Substitutions in a minibinder against a RelE/ParE family toxin

The target is a type II toxin-antitoxin system RelE/ParE family toxin from Frigoriflavimonas asaccharolytica, or possibly one domain of it: MVGKITFTSRFIQQLDYLQQALYQEKYFSSIENVDVYIDKIYDYIEENIEKPTVRKNNQAKFKKHGKKYLKYKANQRTTWYIFFDDKDGKFLVNYIINNHSHTFSELL

The starting design is a 75-residue minibinder: DEEILKEIGLTKEEVEKAMKEPSKKAVSKIISYFRTNREAVHNPYLSSIMKYLSQKSDSRRVKRFYRIRFSPANQ

Backbone model:
């Protein structure tokens, strides 16, 4: 599994920005808790990307980010959509967005 | 090197302790620094610390972070 998944620089940058936002806006009291939050997103991807429950991306606006996506409900209020492509048993994870983003309302 | 540790919020003793017996807090401060300062992957001191921690630690989190950040495709 570990060698089958590649994360693009854009995806990594998005999670780096998320860590900065969560900590600077004081959503978490400690950097350790922010790091755990980010790590759970990576855990979810690695645990679920091969499952048959992955979804086809039918949204034209986000189609450039991948033909498939994962839906990760982090809590009752926040759902992450993680876009990826696969080929020959390998996965390329490109983009992430949540249900509270301005651009997310365009996804629905 | 000591100036970089001040930016991370760690003393040299804390880093040395973390390298012997990784604390979750110290490791998270180091990882957070790389996420905030993407050019840090090119710093030999910080890179050697992260490489050592990835080899020493049984933590899936630490090994994954090192693999993702220091892969040739993601540098």
């Amino acid at each position: 599994m570990v060698g089958k998944i590649t994360f693009t620089s854009r995806f990594i940058q998005q999670l780096d920005y998320l860590q900065q936002a969560l900590y600077q806006e004081k959503y978490f009291s400690s950097i350790e808790n922010v790091d755990v939050y980010i790590d759970k997103i990576y855990d979810y991807i690695e645990e679920n990307i091969e499952k048959p429950t992955v979804r086809k991306n039918n949204q034209a606006k986000f189609k450039k980010h991948g033909k498939k996506y994962l839906k990760y409900k982090a809590n009752q209020r926040t759902t992450w959509y993680i876009f990826f492509d696969d080929k020959d048993g390998k996965f390329l994870v490109n983009y992430i967005i949540n249900n509270h983003s301005h651009t997310f309302s365009e996804l629905l | 090197d000591e100036e970089i540790l001040k930016e991370i919020g760690l003393t040299k003793e804390e880093v040395e302790k973390a390298m012997k017996e990784p604390s979750k807090k110290a490791v998270s401060k180091i990882i957070s620094y790389f996420r905030t300062n993407r050019e840090a992957v090119h710093n030999p001191y910080l890179s050697s610390i992260m490489k050592y921690l990835s080899q020493k630690s049984d933590s899936r989190r630490v090994k994954r972070f090192y693999r993702i950040r220091f892969s040739p495709a993601n540098q």

The site is a largely helical surface of the target, with acidic residues (Asp16, Glu32, Asp35, Asp39, Asp43, Glu46, Glu47) alongside hydrophobic and aromatic ones (Phe7, Ile12, Tyr23, Ile31, Ile38, Tyr42). The binder faces it mainly with its third and sixth helices. All structures and binding effects here, however plausible, are computed rather than measured. Each mutant is built on the incumbent, the best design so far, and compared with it. Substitutions are always in the binder.

The first mutant combines Ile31→Met and Arg69→Lys. The binder's Ile31 grazes target Asp35, and Arg69 forms a salt bridge with target Asp16. Modelled in complex with the target, this mutant is seemingly a weaker binder. Both new residues keep the old contacts, while binder Thr36 gains packing on target Gln20 and binder Arg35 loses it on target Ile38. These small shifts do not clearly explain the decline.

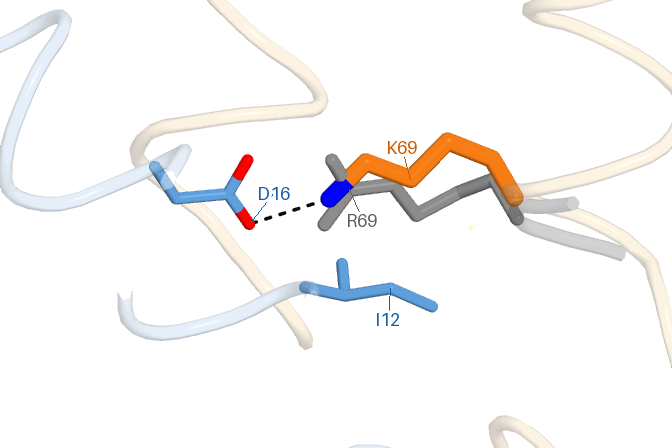
Arg69→Lys near target Ile12 and Asp16, with the old side chain gray, the new one orange and target residues blue. Only one of the repeated predictions is pictured each time, with dashes for its possible hydrogen bonds; only those that persist from model to model count as bonds in the text.

Ser28→Gln, Arg64→Gln and Ala73→Ser come next. Ser28 packs on target Glu32 and hydrogen-bonds to Asp35, while Ala73 has no steady partner. Arg64, in the sixth helix, forms salt bridges with target Asp39, Asp43 and Glu46, hydrogen-bonds to the Asp39 backbone and lies against Tyr42. Predicted binding worsens sharply, and no reliable complex emerges. Removing a positive charge from an acidic cluster is a plausible cause, though this mutant cannot separate the substitutions.

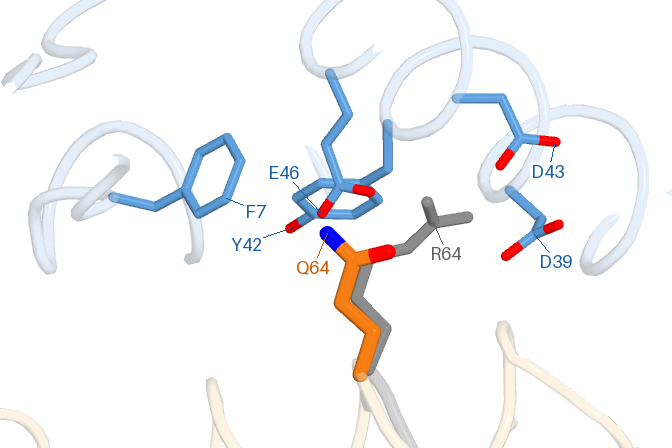
Arg64→Gln, laid onto the earlier design's pose, with target Phe7, Asp39, Tyr42, Asp43 and Glu46.

Consider Lys24→Met, Arg35→Lys and Arg69→Met. Lys24 pairs with target Glu32 and Arg69 with target Asp16, while Arg35 bridges to target Asp35 and rests against Asp16, Gln19 and Ile38. The combination tends to worsen computed binding greatly, leaving the binder's placement uncertain. The methionines cannot form salt bridges, and lysine lacks arginine's broad guanidinium group, so several losses may add up.

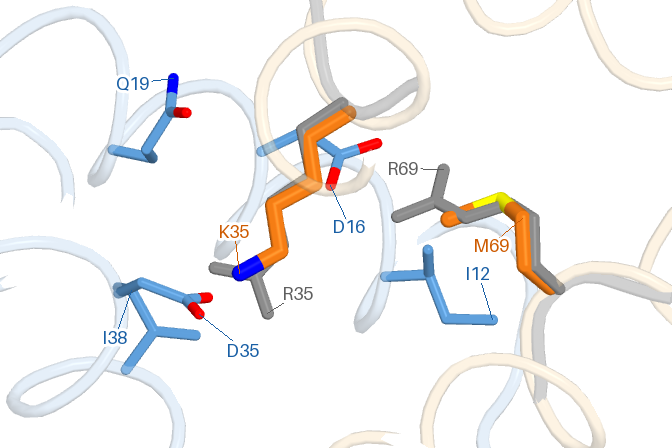
Arg35→Lys and Arg69→Met, laid onto the earlier design's pose, with target Ile12, Asp16, Gln19, Asp35 and Ile38.

Lys24→His again replaces the partner of target Glu32, this time with Asn74→Val, at a loop residue that brushes target Phe7, Ser9 and Ile12. If tested, this mutant is expected to come out level with the incumbent. Neither new residue holds a steady contact, which suggests that the Lys24 salt bridge is dispensable.

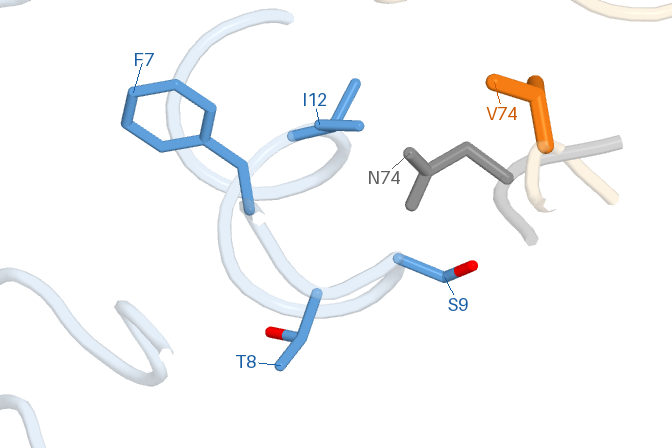
Asn74→Val with target Phe7, Thr8, Ser9 and Ile12.

Ser28→Ala removes the hydroxyl that bonds to target Asp35, while Arg64→Lys and Arg69→Lys alter the partners of the target's acidic cluster and Asp16. The modelled mutant is seemingly a far weaker binder, with no dependable docking arrangement. Net charge is unchanged, so the particular hydrogen bonds and shapes of these side chains probably matter, although their shares are unresolved.

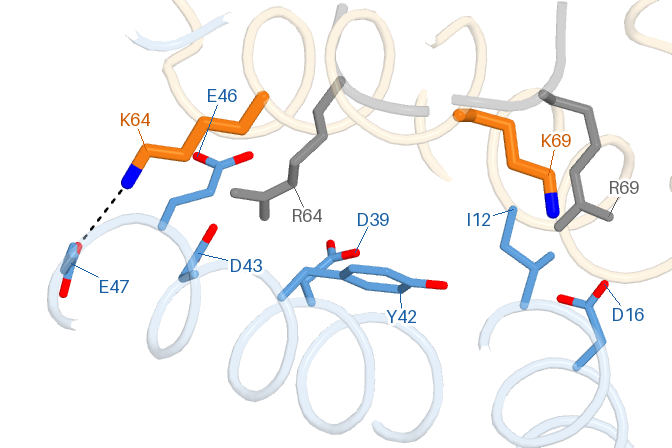
Arg64→Lys and Arg69→Lys with target Ile12, Asp16, Asp39, Tyr42, Asp43, Glu46 and Glu47.

Ala73→Leu enlarges a loop residue that has no lasting contact with the target. Predicted binding holds. Leucine finds no partner either, so its added hydrophobic surface apparently goes unused.

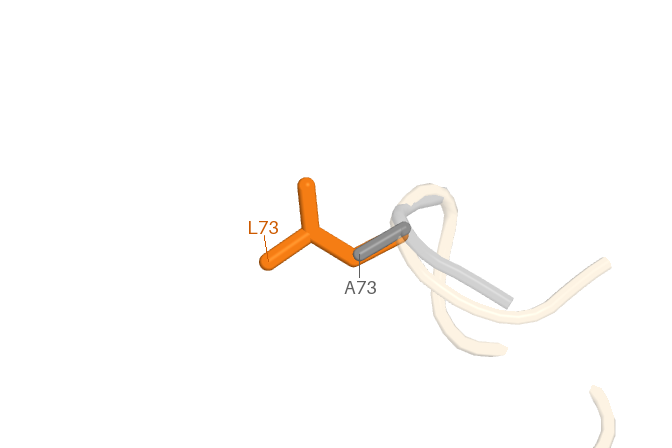
Ala73→Leu, with no target residue close enough to be drawn.

Now consider Arg64→Gln alone, at the position that engages target Asp39, Tyr42, Asp43 and Glu46. It tends to worsen computed binding severely, and the complex is no longer well defined. This isolates Arg64 as a key residue and could by itself account for the second mutant's result. Glutamine can donate hydrogen bonds, but it is shorter and neutral, and presumably cannot satisfy the clustered carboxylates.

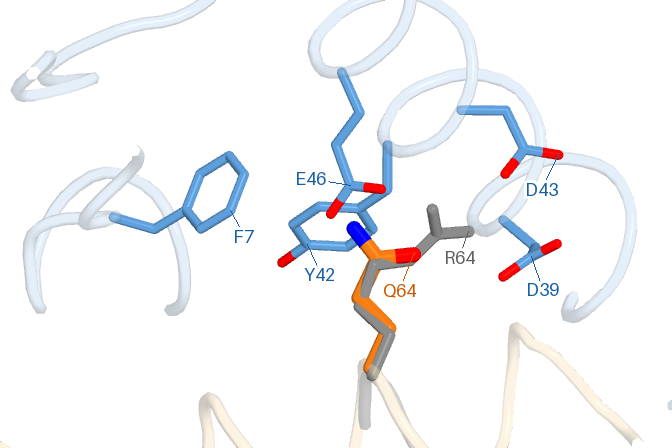
Arg64→Gln alone, laid onto the earlier design's pose, with target Phe7, Asp39, Tyr42, Asp43 and Glu46.

Lys24→Tyr and Arg64→Ile replace the residues paired with target Glu32 and with the acidic cluster. In a test, this mutant would be expected to fall far behind the incumbent. The model settles on no convincing arrangement. Since position 24 tolerates histidine, the likelier cause is Ile64, which might pack on target Tyr42 but offers the surrounding acids nothing.

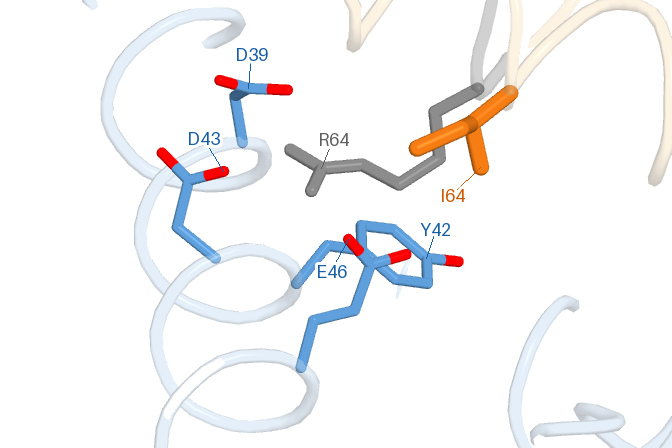
Arg64→Ile, laid onto the earlier design's pose, with target Asp39, Tyr42, Asp43 and Glu46.

Ser32→Phe changes a third-helix residue that hydrogen-bonds to target Gln19 and touches target Ile31. Modelled with the target, this mutant is seemingly a stronger binder, and it becomes the incumbent. Phe32 has a backbone hydrogen bond to Gln19 and packs against target Gln19, Tyr23 and Ile31. The ring probably buries a hydrophobic patch that serine is too small to cover.

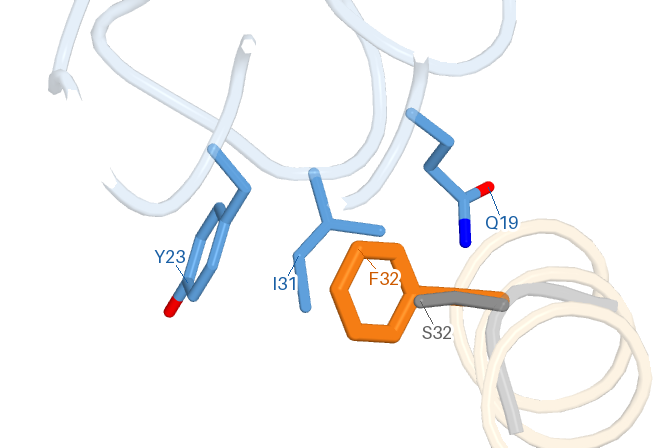
Ser32→Phe with target Gln19, Tyr23 and Ile31.

Arg60→Asn and Arg64→Glu both fall in the sixth helix. In the starting complex Arg60 bridges to target Asp43 and Glu47, next to the acids held by Arg64. Predicted binding worsens greatly, and no trustworthy complex is obtained. Beyond the lost positive charges, Glu64 would face target carboxylates, making repulsion likely.

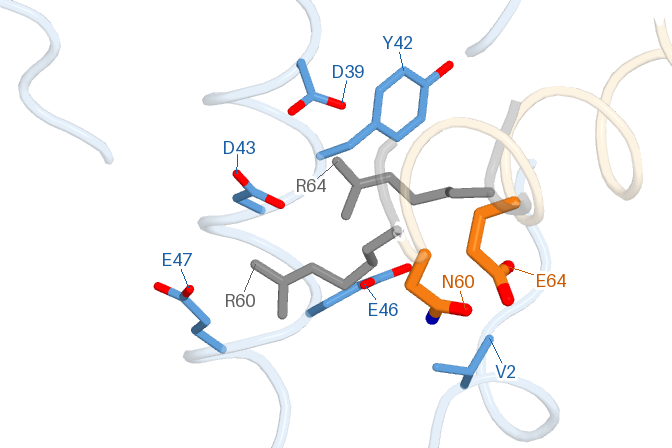
Arg64→Glu and Arg60→Asn, laid onto the earlier design's pose, with target Val2, Asp39, Tyr42, Asp43, Glu46 and Glu47.

Consider Lys29→Arg, at a residue that only skims target Ile31, together with Arg64→Pro at the acidic cluster. The pair tends to worsen computed binding drastically, leaving the binding mode unresolved. The first change is conservative, so proline is the stronger suspect: it removes the Arg64 salt bridges and may also distort the helix.

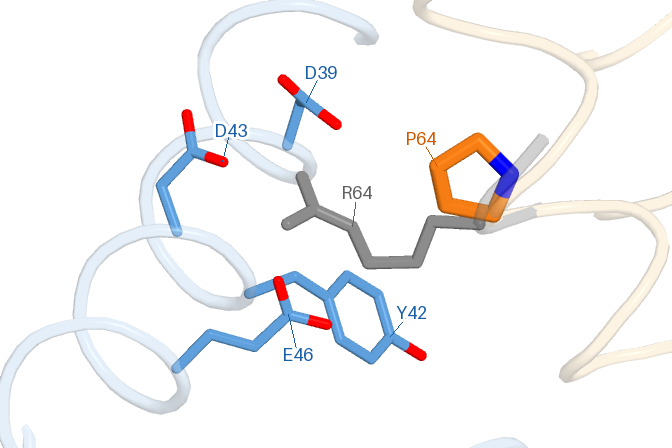
Arg64→Pro, laid onto the earlier design's pose, with target Asp39, Tyr42, Asp43 and Glu46.

Phe32→Leu, Arg38→Leu and Arg61→Tyr follow. In the incumbent, Phe32 covers the patch around target Tyr23, Arg38 pairs with target Asp16, and Arg61 bridges to target Asp35 while packing on Asp39. If tested, the mutant is expected to trail the incumbent by a wide margin. It cannot be placed with confidence. Reduced packing and lost charge pairing may both contribute, and no single substitution can be blamed.

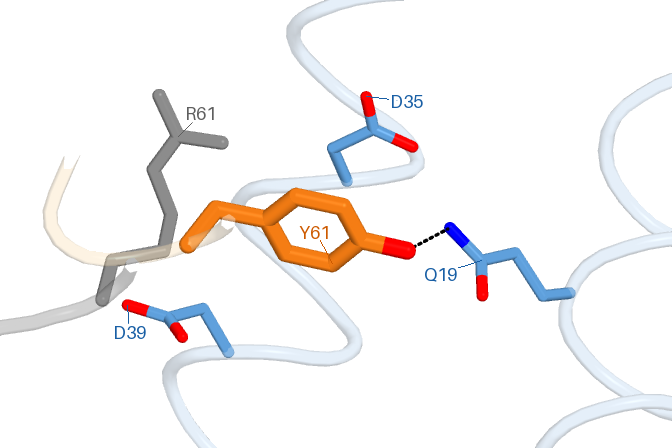
Arg61→Tyr with target Gln19, Asp35 and Asp39.

The next mutant carries Lys24→Pro, Ala26→Leu and Asn74→Gln. Lys24 now only brushes target Glu32, Ala26 has no steady partner, and Asn74 rests on target Ile12. In the modelled complex it is seemingly no different as a binder. Pro24 still grazes Glu32, Leu26 stays out of contact, and Gln74 packs on target Thr6 instead. These positions appear peripheral.

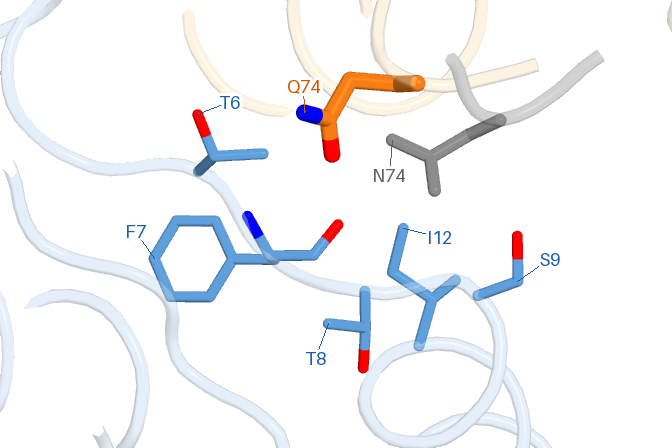
Asn74→Gln with target Thr6, Phe7, Thr8, Ser9 and Ile12.

Ile31→Lys changes the third-helix residue lying lightly against target Asp35, and Ser71→Ile a loop residue without a regular partner. Predicted binding improves, and both substitutions are carried forward. Lys31 forms salt bridges with target Asp35 and Asp39, whereas Ile71 makes no steady contact. Binder Arg35 gains a bridge to target Asp39, binder Arg61 switches from target Asp35 to Asp43, and binder Ile68 loses target Ile12. A positive charge beside these aspartates is the likely benefit, particularly as neutral Met31 adds no contact, but Lys31 is not tested alone.

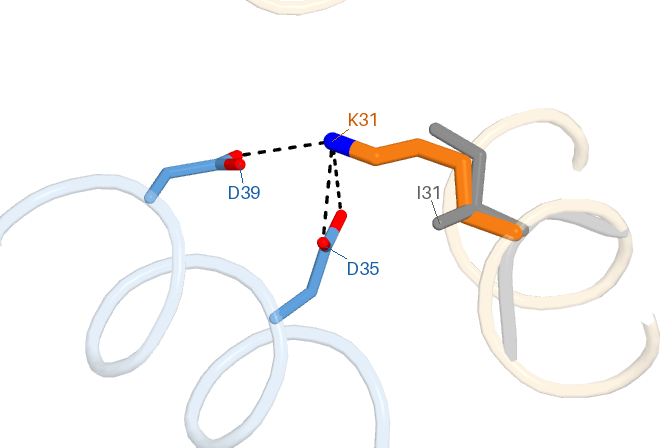
Ile31→Lys with target Asp35 and Asp39.

Consider Arg60→His, Arg64→Asp and Ala73→Tyr. At this stage Arg60 pairs with target Glu47, Arg64 bridges to target Asp43 and Glu46, and Ala73 grazes target Thr6. The set tends to worsen computed binding, though a complex still forms in the model. His60 hydrogen-bonds to target Asp43, Tyr73 has no stable contact, and binder Ile68 regains target Ile12. Asp64 sits close to the like charges of Asp43 and Glu46, a probable penalty. The decline is milder than in earlier Arg64 mutants, perhaps because the Lys31 network helps hold the binder in place.

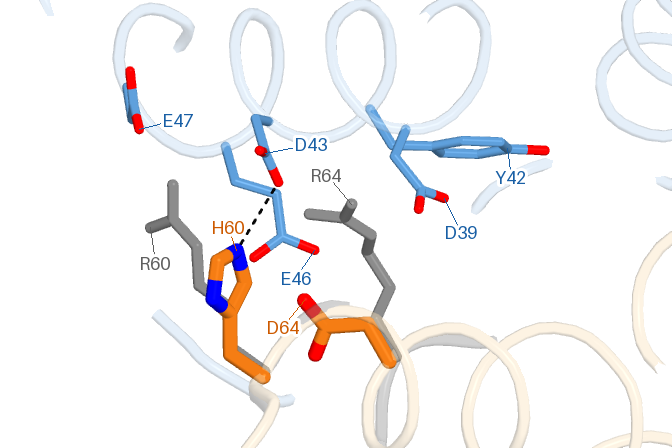
Arg64→Asp and Arg60→His with target Asp39, Tyr42, Asp43, Glu46 and Glu47.

Lys25→Glu reverses the charge of a residue packed on target Glu32, and Arg60→Ile replaces the partner of target Glu47. If tested, this mutant is expected to be about even with the incumbent, which stays in place. Glu25 retains only a glancing contact with Glu32, and Ile60 has no steady one. Charge pairing at these edges of the site evidently counts for little.

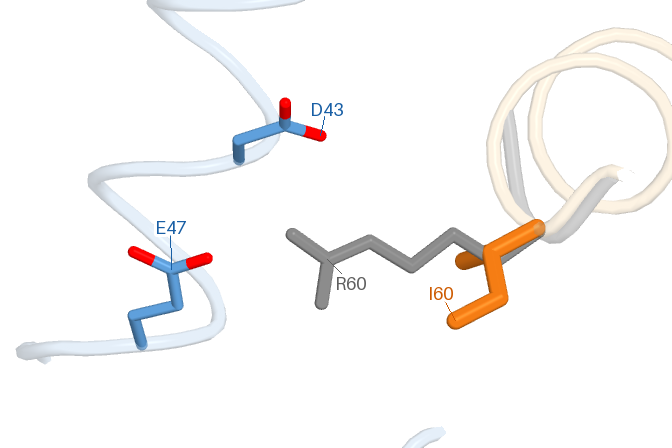
Arg60→Ile with target Asp43 and Glu47.

Ala18→Leu, Lys24→Pro and Lys56→Asn lie in the second, third and fifth helices, and none of the old residues steadily touches the target in the incumbent. The modelled mutant is seemingly a stronger binder, and all three substitutions are kept. The new residues also lack steady contacts, although binder Ile68 packs on target Ile12 again. The contacts do not clearly explain the gain, which may reflect an indirect effect on the binder's fold.

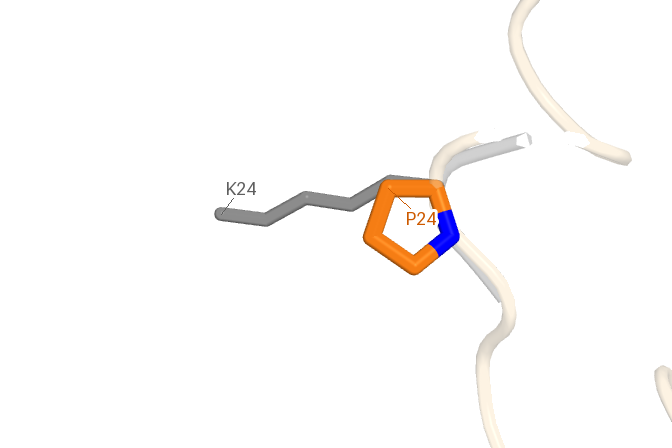
Lys24→Pro, with no target residue near enough to be drawn.

This last mutant is the best overall, with a confidently modelled interface and far better predicted binding than the start. It carries Ala18→Leu, Lys24→Pro, Ile31→Lys, Ser32→Phe, Lys56→Asn and Ser71→Ile: DEEILKEIGLTKEEVEKLMKEPSPKAVSKIKFYFRTNREAVHNPYLSSIMKYLSQNSDSRRVKRFYRIRFIPANQ

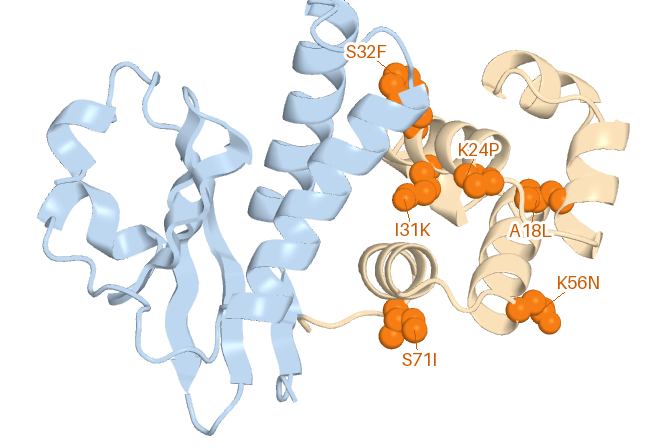
The whole final complex, with the target pale blue, the binder pale orange and the side chains that differ from the start as orange spheres.

The predictions favor a binder that meets the target's central acids with long, positive side chains and covers the adjacent hydrophobic patches. The clearest preferences are arginine at binder position 64, against target Asp39, Tyr42, Asp43 and Glu46, and a large aromatic residue such as phenylalanine at 32, against target Gln19, Tyr23 and Ile31. Lysine at 31, facing target Asp35 and Asp39, also appears favored.

The binder's Arg35 (to target Asp35 and Asp39), Arg61 (to Asp43), Arg69 (to Asp16) and Ser28 (hydrogen-bonded to Asp35) seem worth keeping, though each is altered only in combination. Binder Arg67 pairs with target Glu46, Thr36 bonds to Gln20, and Ile68 packs on Phe7, Ile12 and Tyr42, but none of these is varied. Binder positions 24, 25, 26, 60, 73 and 74 look tolerant. The predictions disfavor replacing Arg64 with a neutral, acidic or helix-breaking residue, and they give no support to treating lysine as an equivalent of the interface arginines.